Reading a nanobody interface, one mutation at a time

The target is a bacterial YtkA-like domain-containing protein: MNTLEVALERGQTAFRPGEEVRGTASWSLEEPPKAVEVRLYWHTQGKGDQDVEVVETTVLPGPGQMDRREFRFRLPEGPYSFSGKLISLLWAIEVVASPGDMAGRAGIVVSPSGREVVIGRPEGS

The starting binder is a nanobody (VHH), numbered sequentially along its chain: QVQLQESGGGLVQAGGSLRLSCAAAGRTLSNFAVGWFRQAPGKEREFVGTMIWGVGYTYYADSVKGRFIISRDNAKNTVYLQMNSLKPEDTAVYYCAATEELNFDEDDFDYWGQGTQVTVSS

Predicted starting complex, target first:
């Protein structure tokens, strides 16, 4: 049984651009990993091709089969978390173990208000 | 009505940089997707990149990804195209375009500027 988890400091999931996100990556794996890394990324969901951007990666040195490591990332100026009629953009932090690409994730919101931006008109013309 | 006006075109040496501007009048672009297109003589107009203004999301054609950067200035109601590491193949008339239809179909732009010439010499 393989488990991986990202836990955010104080349970905070909403952030402004430029803020620092802190947390703990933890895992318990059936076999020792060759590598474990923590990624800050965003991706789009919805119509059209999926767009993905890994903004920053932290490689965790000497990872154990069962382990817990702190991480921190400084958020860039954008893009913001948003939802629209056709596509949405979602930010997340993931811990990934290799081989096998086993992963755990925590979603976050990045925006000036701390709430995802709603775009597009609810009533069209 | 939205009226778009490009500026900042000119002659630049290969490897150089140039920044184009697209200023809007009539309505704020904050509710628009704004795109850049270009057309070289004898060729079809091609997509360069787009920005969904209010959230800062940008998407680029593969041919310019990593070299061109779209940005905005809310106070000036203006979108910029920063063009770096320019190549002779980038020579074209550059157009900005805008649409309130916030989708990624390159053909859905409703409002167009007059164009600005960019010439890259070797």
């Amino acid at each position: 049984m393989n488990t991986l988890e990202v836990a955010l400091e104080r349970g905070q999931t909403a952030f402004r651009p430029g803020e620092e996100v802190r947390g703990t990556a933890s895992w318990s794996l059936e076999e020792p990993p060759k590598a474990v890394e923590v990624r800050l990324y965003w991706h789009t969901q919805g119509k059209g091709d999926q767009d993905v951007e890994v903004v920053e990666t932290t490689v965790l040195p000497g990872p154990g089969q069962m382990d817990r490591r702190e991480f921190r990332f400084r958020l860039p100026e954008g893009p913001y978390s948003f939802s629209g009629k056709l596509i949405s953009l979602l930010w997340a932090i993931e811990v990934v173990a290799s081989p096998g690409d086993m992963a755990g994730r925590a979603g976050i919101v990045v925006s000036p208000s701390g709430r995802e931006v709603v775009i597009g008109r609810p009533e069209g013309s | 009505q939205v009226q778009l006006q490009e500026s900042g075109g000119g002659l630049v040496q290969a490897g150089g940089s140039l920044r184009l501007s697209c200023a809007a009048a009539g309505r704020t672009l904050s509710n628009f997707a704004v795109g850049w297109f270009r057309q070289a003589p004898g060729k079809e107009r091609e997509f360069v990149g787009t920005m969904i203004w209010g959230v800062g999301y940008t998407y680029y054609a593969d041919s310019v990804k990593g070299r061109f950067i779209i940005s905005r200035d809310n106070a000036k109601n203006t979108v910029y195209l920063q063009m770096n590491s320019l190549k002779p193949e980038d020579t074209a008339v550059y157009y900005c375009a805008a649409t309130e239809e916030l989708n990624f179909d390159e053909d859905d732009f409703d409002y167009w500027g007059q164009g600005t010439q960019v010439t890259v010499s070797s």

The target's site combines strand residues W42, T44, D51, F82, I87 and L89 with loop residues K47, P79, Y80, G84, K85, L86, V117 and I119. The binder meets it with CDR2 and CDR3. All structures and binding outcomes here come from computation, not measurement. Each mutant is compared with the baseline, the best design up to that point.

What does Y57->F do in the binder's CDR2? Y57 lies against the target's W42, T44, F82 and L89 and hydrogen-bonds to its D51. The mutation is predicted to diminish binding, and the mutant finds no reliable placement on the target. Phenylalanine keeps the ring but lacks the hydroxyl, which suggests that the bond to D51 matters.

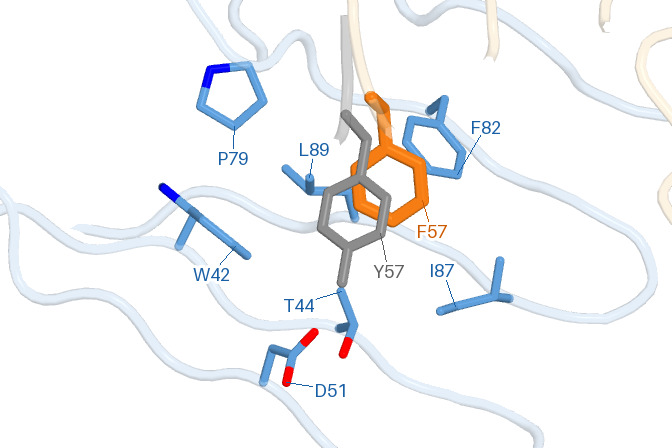
Y57->F beside target W42, T44, D51, F82 and L89, with the old side chain gray, the new one orange and the target's residues blue. Throughout, dashed lines are the polar contacts of just the one model drawn; a bond that most other predictions lack is treated as absent in the text.

How does the neighboring T58->D fare? The binder's T58 only grazes the target's D51. The calculation disfavors this mutant and leaves its position on the target uncertain. So light a contact explains little, though a new negative charge near D51 may be unwelcome.

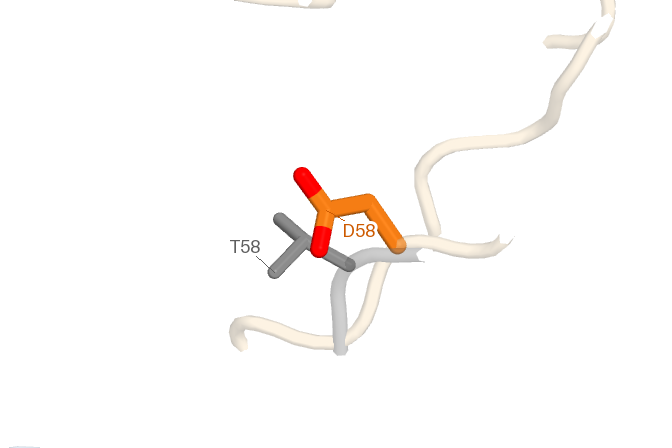
T58->D, with no target residue near enough to be drawn.

What about Y57->G, which removes the side chain that spans the target's W42, T44, F82, L89 and D51? It is predicted to be damaging, and no dependable binding mode emerges. Glycine gives up both the ring's packing and the hydroxyl's bond, and may also loosen the loop.

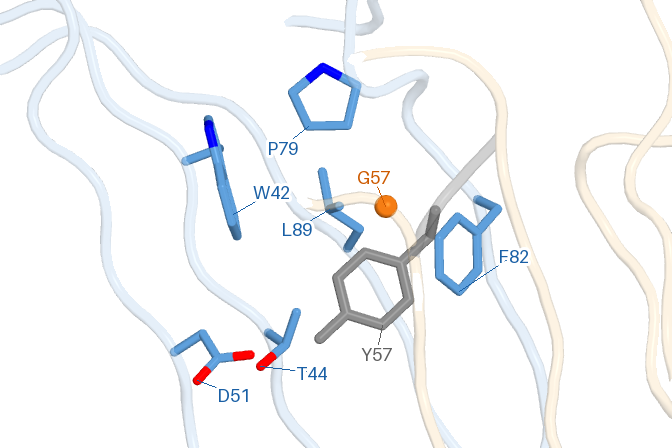
Y57->G with target W42, T44, D51, F82 and L89.

What happens with L102->D in CDR3, where the binder's leucine rests on the target's I119? The mutation is predicted to boost binding, and this mutant becomes the baseline. D102 lies against the target's K85 and hydrogen-bonds to its backbone, while the binder's I52 gains contact with target F82. A carboxylate is a good acceptor for backbone NH groups, and anchoring to this loop appears to be worth more than a nonpolar touch on I119.

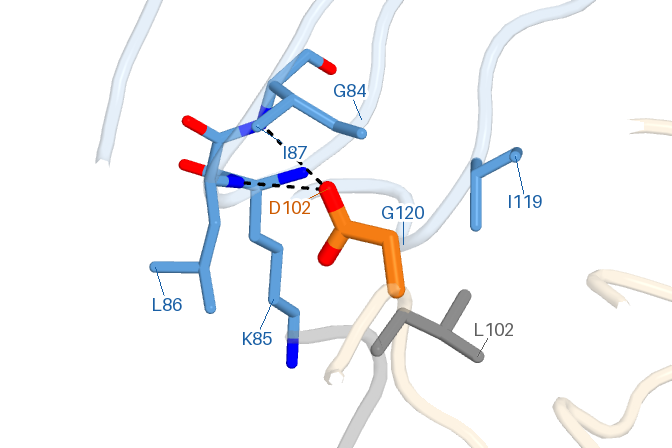
L102->D with target G84, K85, L86, I87 and I119.

What is the effect of V55->N in CDR2? The binder's V55 sits among the target's Y80, F82, V117 and I119, and its backbone hydrogen-bonds to that of Y80. The mutation is predicted to destabilize the complex severely, leaving no trustworthy pose. Asparagine is polar and lacks valine's compact branched shape, so it probably suits this nonpolar niche poorly.

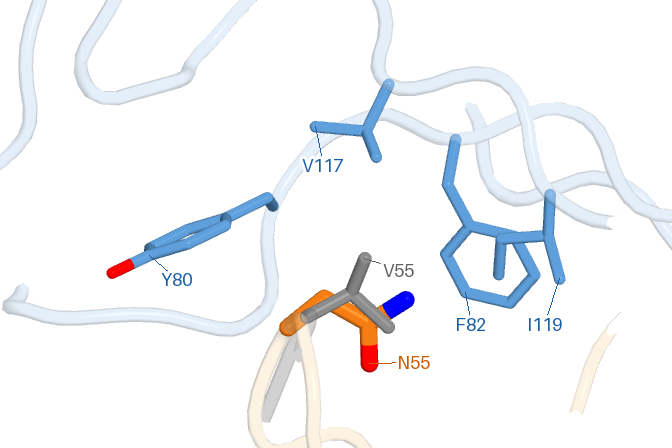
V55->N laid onto the earlier design's pose, with target Y80, F82, V117 and I119.

How does the complex respond to Y59->M, at a CDR2 residue that just brushes the target's D51? The mutation is predicted to be tolerated, with essentially no change, and the baseline stays. M59 makes no lasting contact, although the binder's N103 now leans on target L86. Position 59 seems to lie at the margin of the interface.

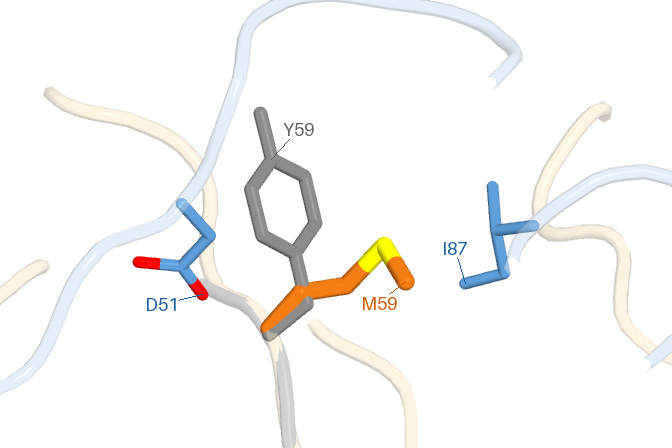
Y59->M with target D51 and I87.

What comes of G56->A in CDR2, where the glycine makes only faint contact with the target's P79? The calculation favors it, and A56 joins D102 in the baseline. The alanine lightly touches target P79 and Y80, and the binder's framework residue R72 gains a hydrogen bond to Y80. Alanine's own contacts hardly account for the gain, but it may steady the loop by restricting the backbone.

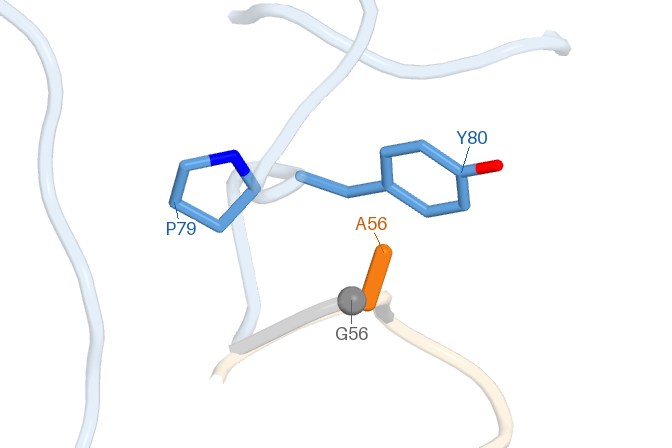
G56->A with target P79 and Y80.

And N103->L in CDR3, where the asparagine has no persistent target contact in the current baseline? This mutation is predicted to diminish binding. L103 does settle against the target's L86. The binder's E101 also gains a salt bridge with target K85, and D102 gains contact with G84 and a bond to the K85 backbone, while R72 loses its bond to Y80. These changes do not clearly explain the result, and they show that added contacts need not mean a better design.

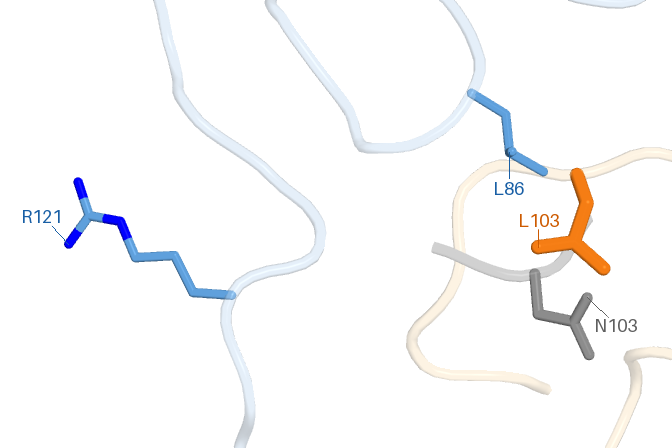
N103->L with target L86 and R121.

Where does G54->E lead? This CDR2 glycine is only in glancing contact with the target's Y80. The mutation is predicted to be advantageous, so the baseline now carries E54, A56 and D102. E54 lies against the target's V117 and forms no salt bridge. Its methylene groups may cover the valine while the charged tip stays in water.

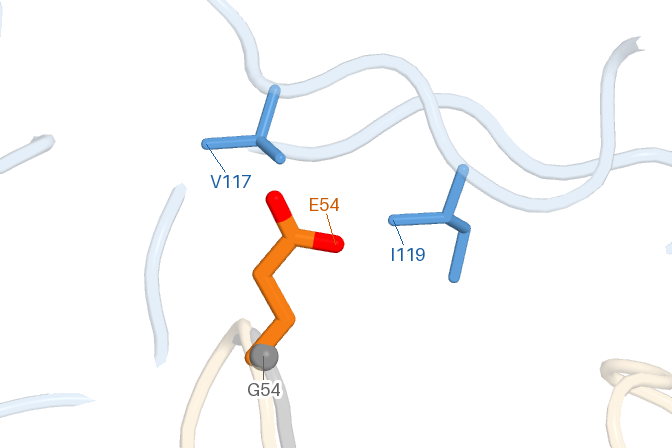
G54->E with target V117 and I119.

What follows from F104->E, at a CDR3 ring that rests on the target's I87? The calculation strongly disfavors it. E104 keeps no regular contact with the target. A charged side chain is probably a poor cover for isoleucine, and the ring may also have helped to shape CDR3.

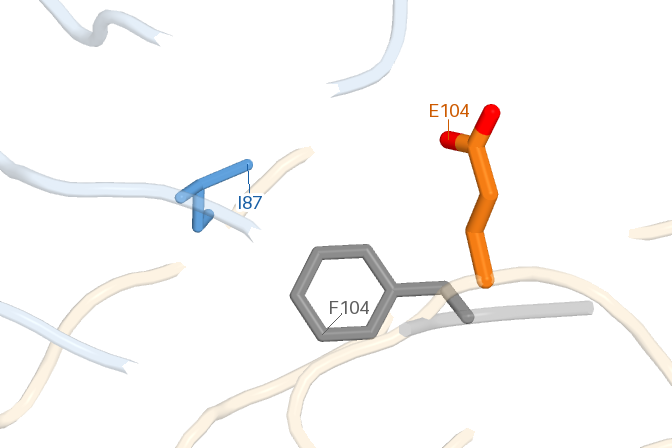
F104->E with target I87.

How does Y57->K compare with the baseline? The binder's tyrosine now touches the target's W42, T44, D51, P79, F82 and L89, and still hydrogen-bonds to D51. Lysine is predicted to be highly damaging, and the mutant cannot be placed with confidence. It could in principle pair with D51, but a flexible charged chain is likely a poor substitute for a flat ring among nonpolar neighbors.

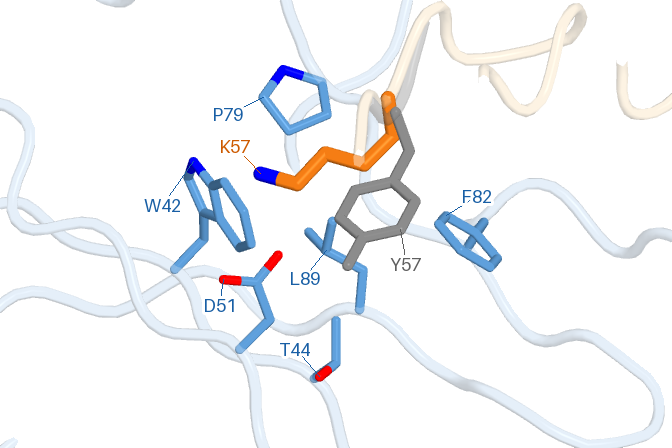
Y57->K laid onto the earlier design's pose, with target W42, T44, D51, P79, F82 and L89.

What of Y57->I, which offers a nonpolar side chain to the same target pocket around W42, F82 and D51? It is predicted to diminish binding sharply, again without a credible pose. Isoleucine is shorter than tyrosine and has no hydrogen-bonding group. Together, the substitutions at 57 suggest that the pocket needs both the ring and its hydroxyl.

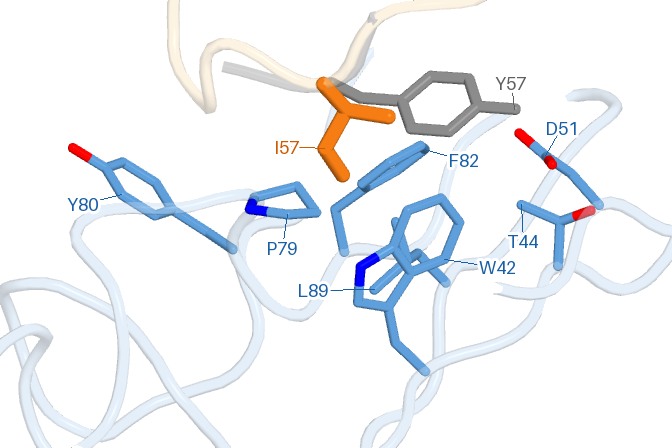
Y57->I laid onto the earlier design's pose, with target W42, T44, D51, F82 and L89.

What does E101->L do to CDR3, whose glutamate forms a salt bridge with the target's K85? The complex is predicted to be destabilized. L101 turns to the target's I119 instead. That nonpolar contact apparently does not repay the loss of the charge pair.

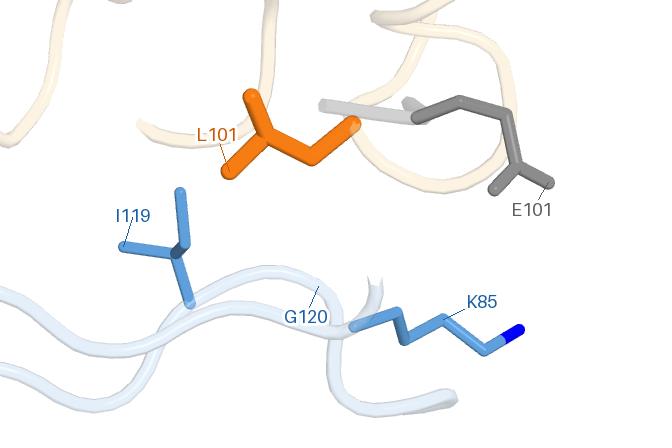
E101->L with target K85 and I119.

How does E54->I fare, given that the binder's glutamate lies on the target's V117? Isoleucine is disfavored by the calculation. It gives up that packing and only skims target Y80 and I119. Since glutamate outperforms both glycine and isoleucine, a long, flexible side chain that reaches V117 may count for more here than hydrophobicity.

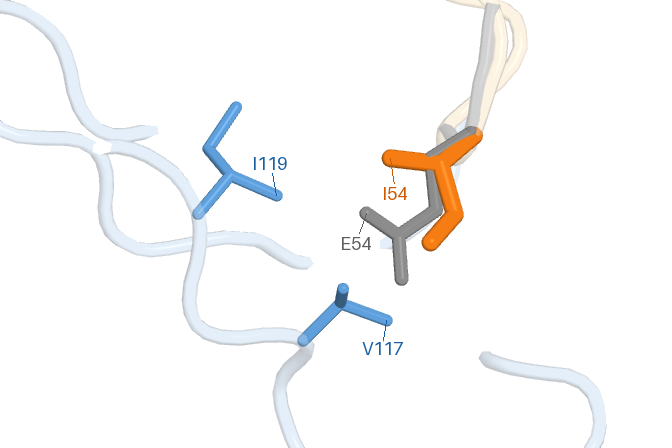
E54->I with target V117 and I119.

What results from I52->S in CDR2, where the isoleucine presses on the target's F82 and I119? The predicted damage is large. S52 has no stable contact of its own. Elsewhere, the binder's E54 meets target I119, A56 settles on Y80, and framework K65 forms a salt bridge with D51. These gains do not compensate, probably because a small polar serine leaves a gap at the nonpolar center of the site.

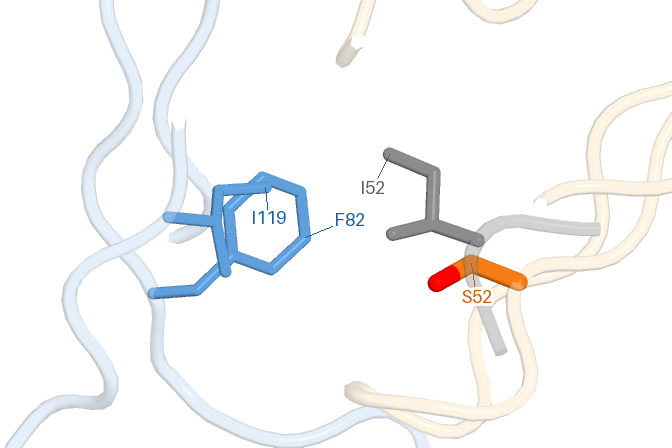
I52->S with target F82 and I119.

What happens when D102->L restores the original CDR3 residue? In this baseline, D102 nestles against the target's G84, K85 and L86 and hydrogen-bonds to the backbone of K85, L86 and I87. The reversal is predicted to diminish binding. L102 returns to target I119, and the binder's F104 loses its hold on I87. This agrees with the earlier swap and suggests that the aspartate also helps to position the rest of CDR3.

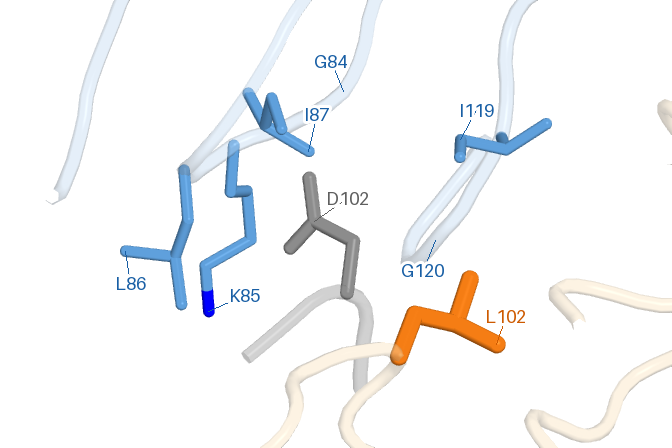
D102->L with target G84, K85, L86, I87 and I119.

What is the effect of D105->A, at a CDR3 aspartate paired with the target's K47? The calculation disfavors the mutant. A105 has no consistent target contact, and losing the salt bridge is the likely cause.

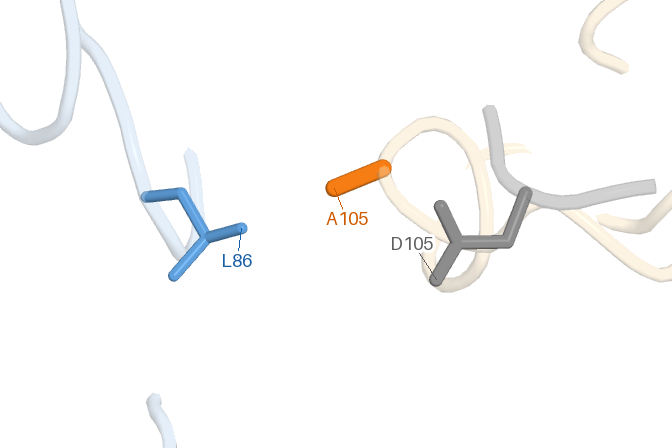
D105->A with the old binder laid onto the new pose, beside target L86.

How does V55->L turn out? The binder's valine fits against the target's Y80, F82 and V117 and shares a backbone hydrogen bond with Y80. Leucine is predicted to destabilize the complex greatly, and no convincing pose remains. Nonpolar character is evidently not enough. Like asparagine, leucine branches farther from the backbone, so valine's size and shape may be what allows the close approach to Y80.

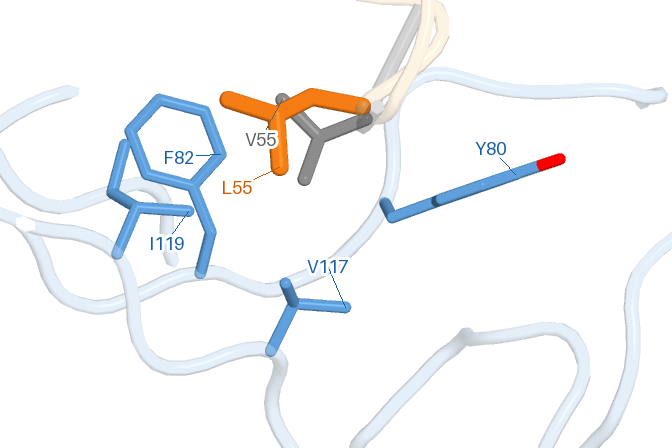
V55->L with target Y80, F82, V117 and I119.

The best design overall carries G54->E, G56->A and L102->D. Its interface is modeled with confidence, and it is predicted to bind far better than the starting nanobody.

Its sequence is: QVQLQESGGGLVQAGGSLRLSCAAAGRTLSNFAVGWFRQAPGKEREFVGTMIWEVAYTYYADSVKGRFIISRDNAKNTVYLQMNSLKPEDTAVYYCAATEEDNFDEDDFDYWGQGTQVTVSS

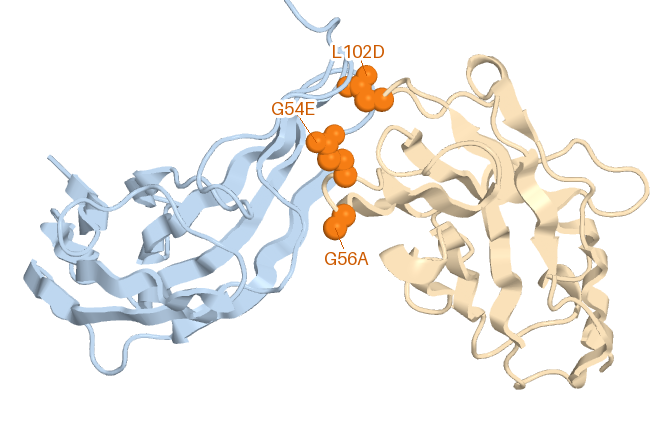
The whole final complex, with the target pale blue, the binder pale orange and the side chains that differ from the start shown as orange spheres.

For this target, the predictions favor a closely fitted CDR2. The binder's position 57 calls for tyrosine, with its ring against the target's W42, T44, P79, F82 and L89 and a hydrogen bond to D51. Position 55 calls for a compact valine among Y80, F82 and V117, bonded backbone to backbone with Y80. Position 52 needs nonpolar bulk, as in isoleucine, over F82 and I119. Around these, glutamate at 54 and alanine at 56 are preferred to glycine, while 59 accepts methionine.

In CDR3, the predictions favor acidic residues with specific partners on the target: D102 for the backbone of K85, L86 and I87, E101 for K85, and D105 for K47. Between them, F104 covers I87, and N103 touches L86 and hydrogen-bonds to K47 in the final model.

The calculations advise against replacing Y57 or V55, even with similar residues, and against serine at 52, aspartate at 58 or glutamate at 104. They also disfavor trading the polar side chains at 54, 101, 102, 103 and 105 for nonpolar ones, even where that creates a new hydrophobic contact.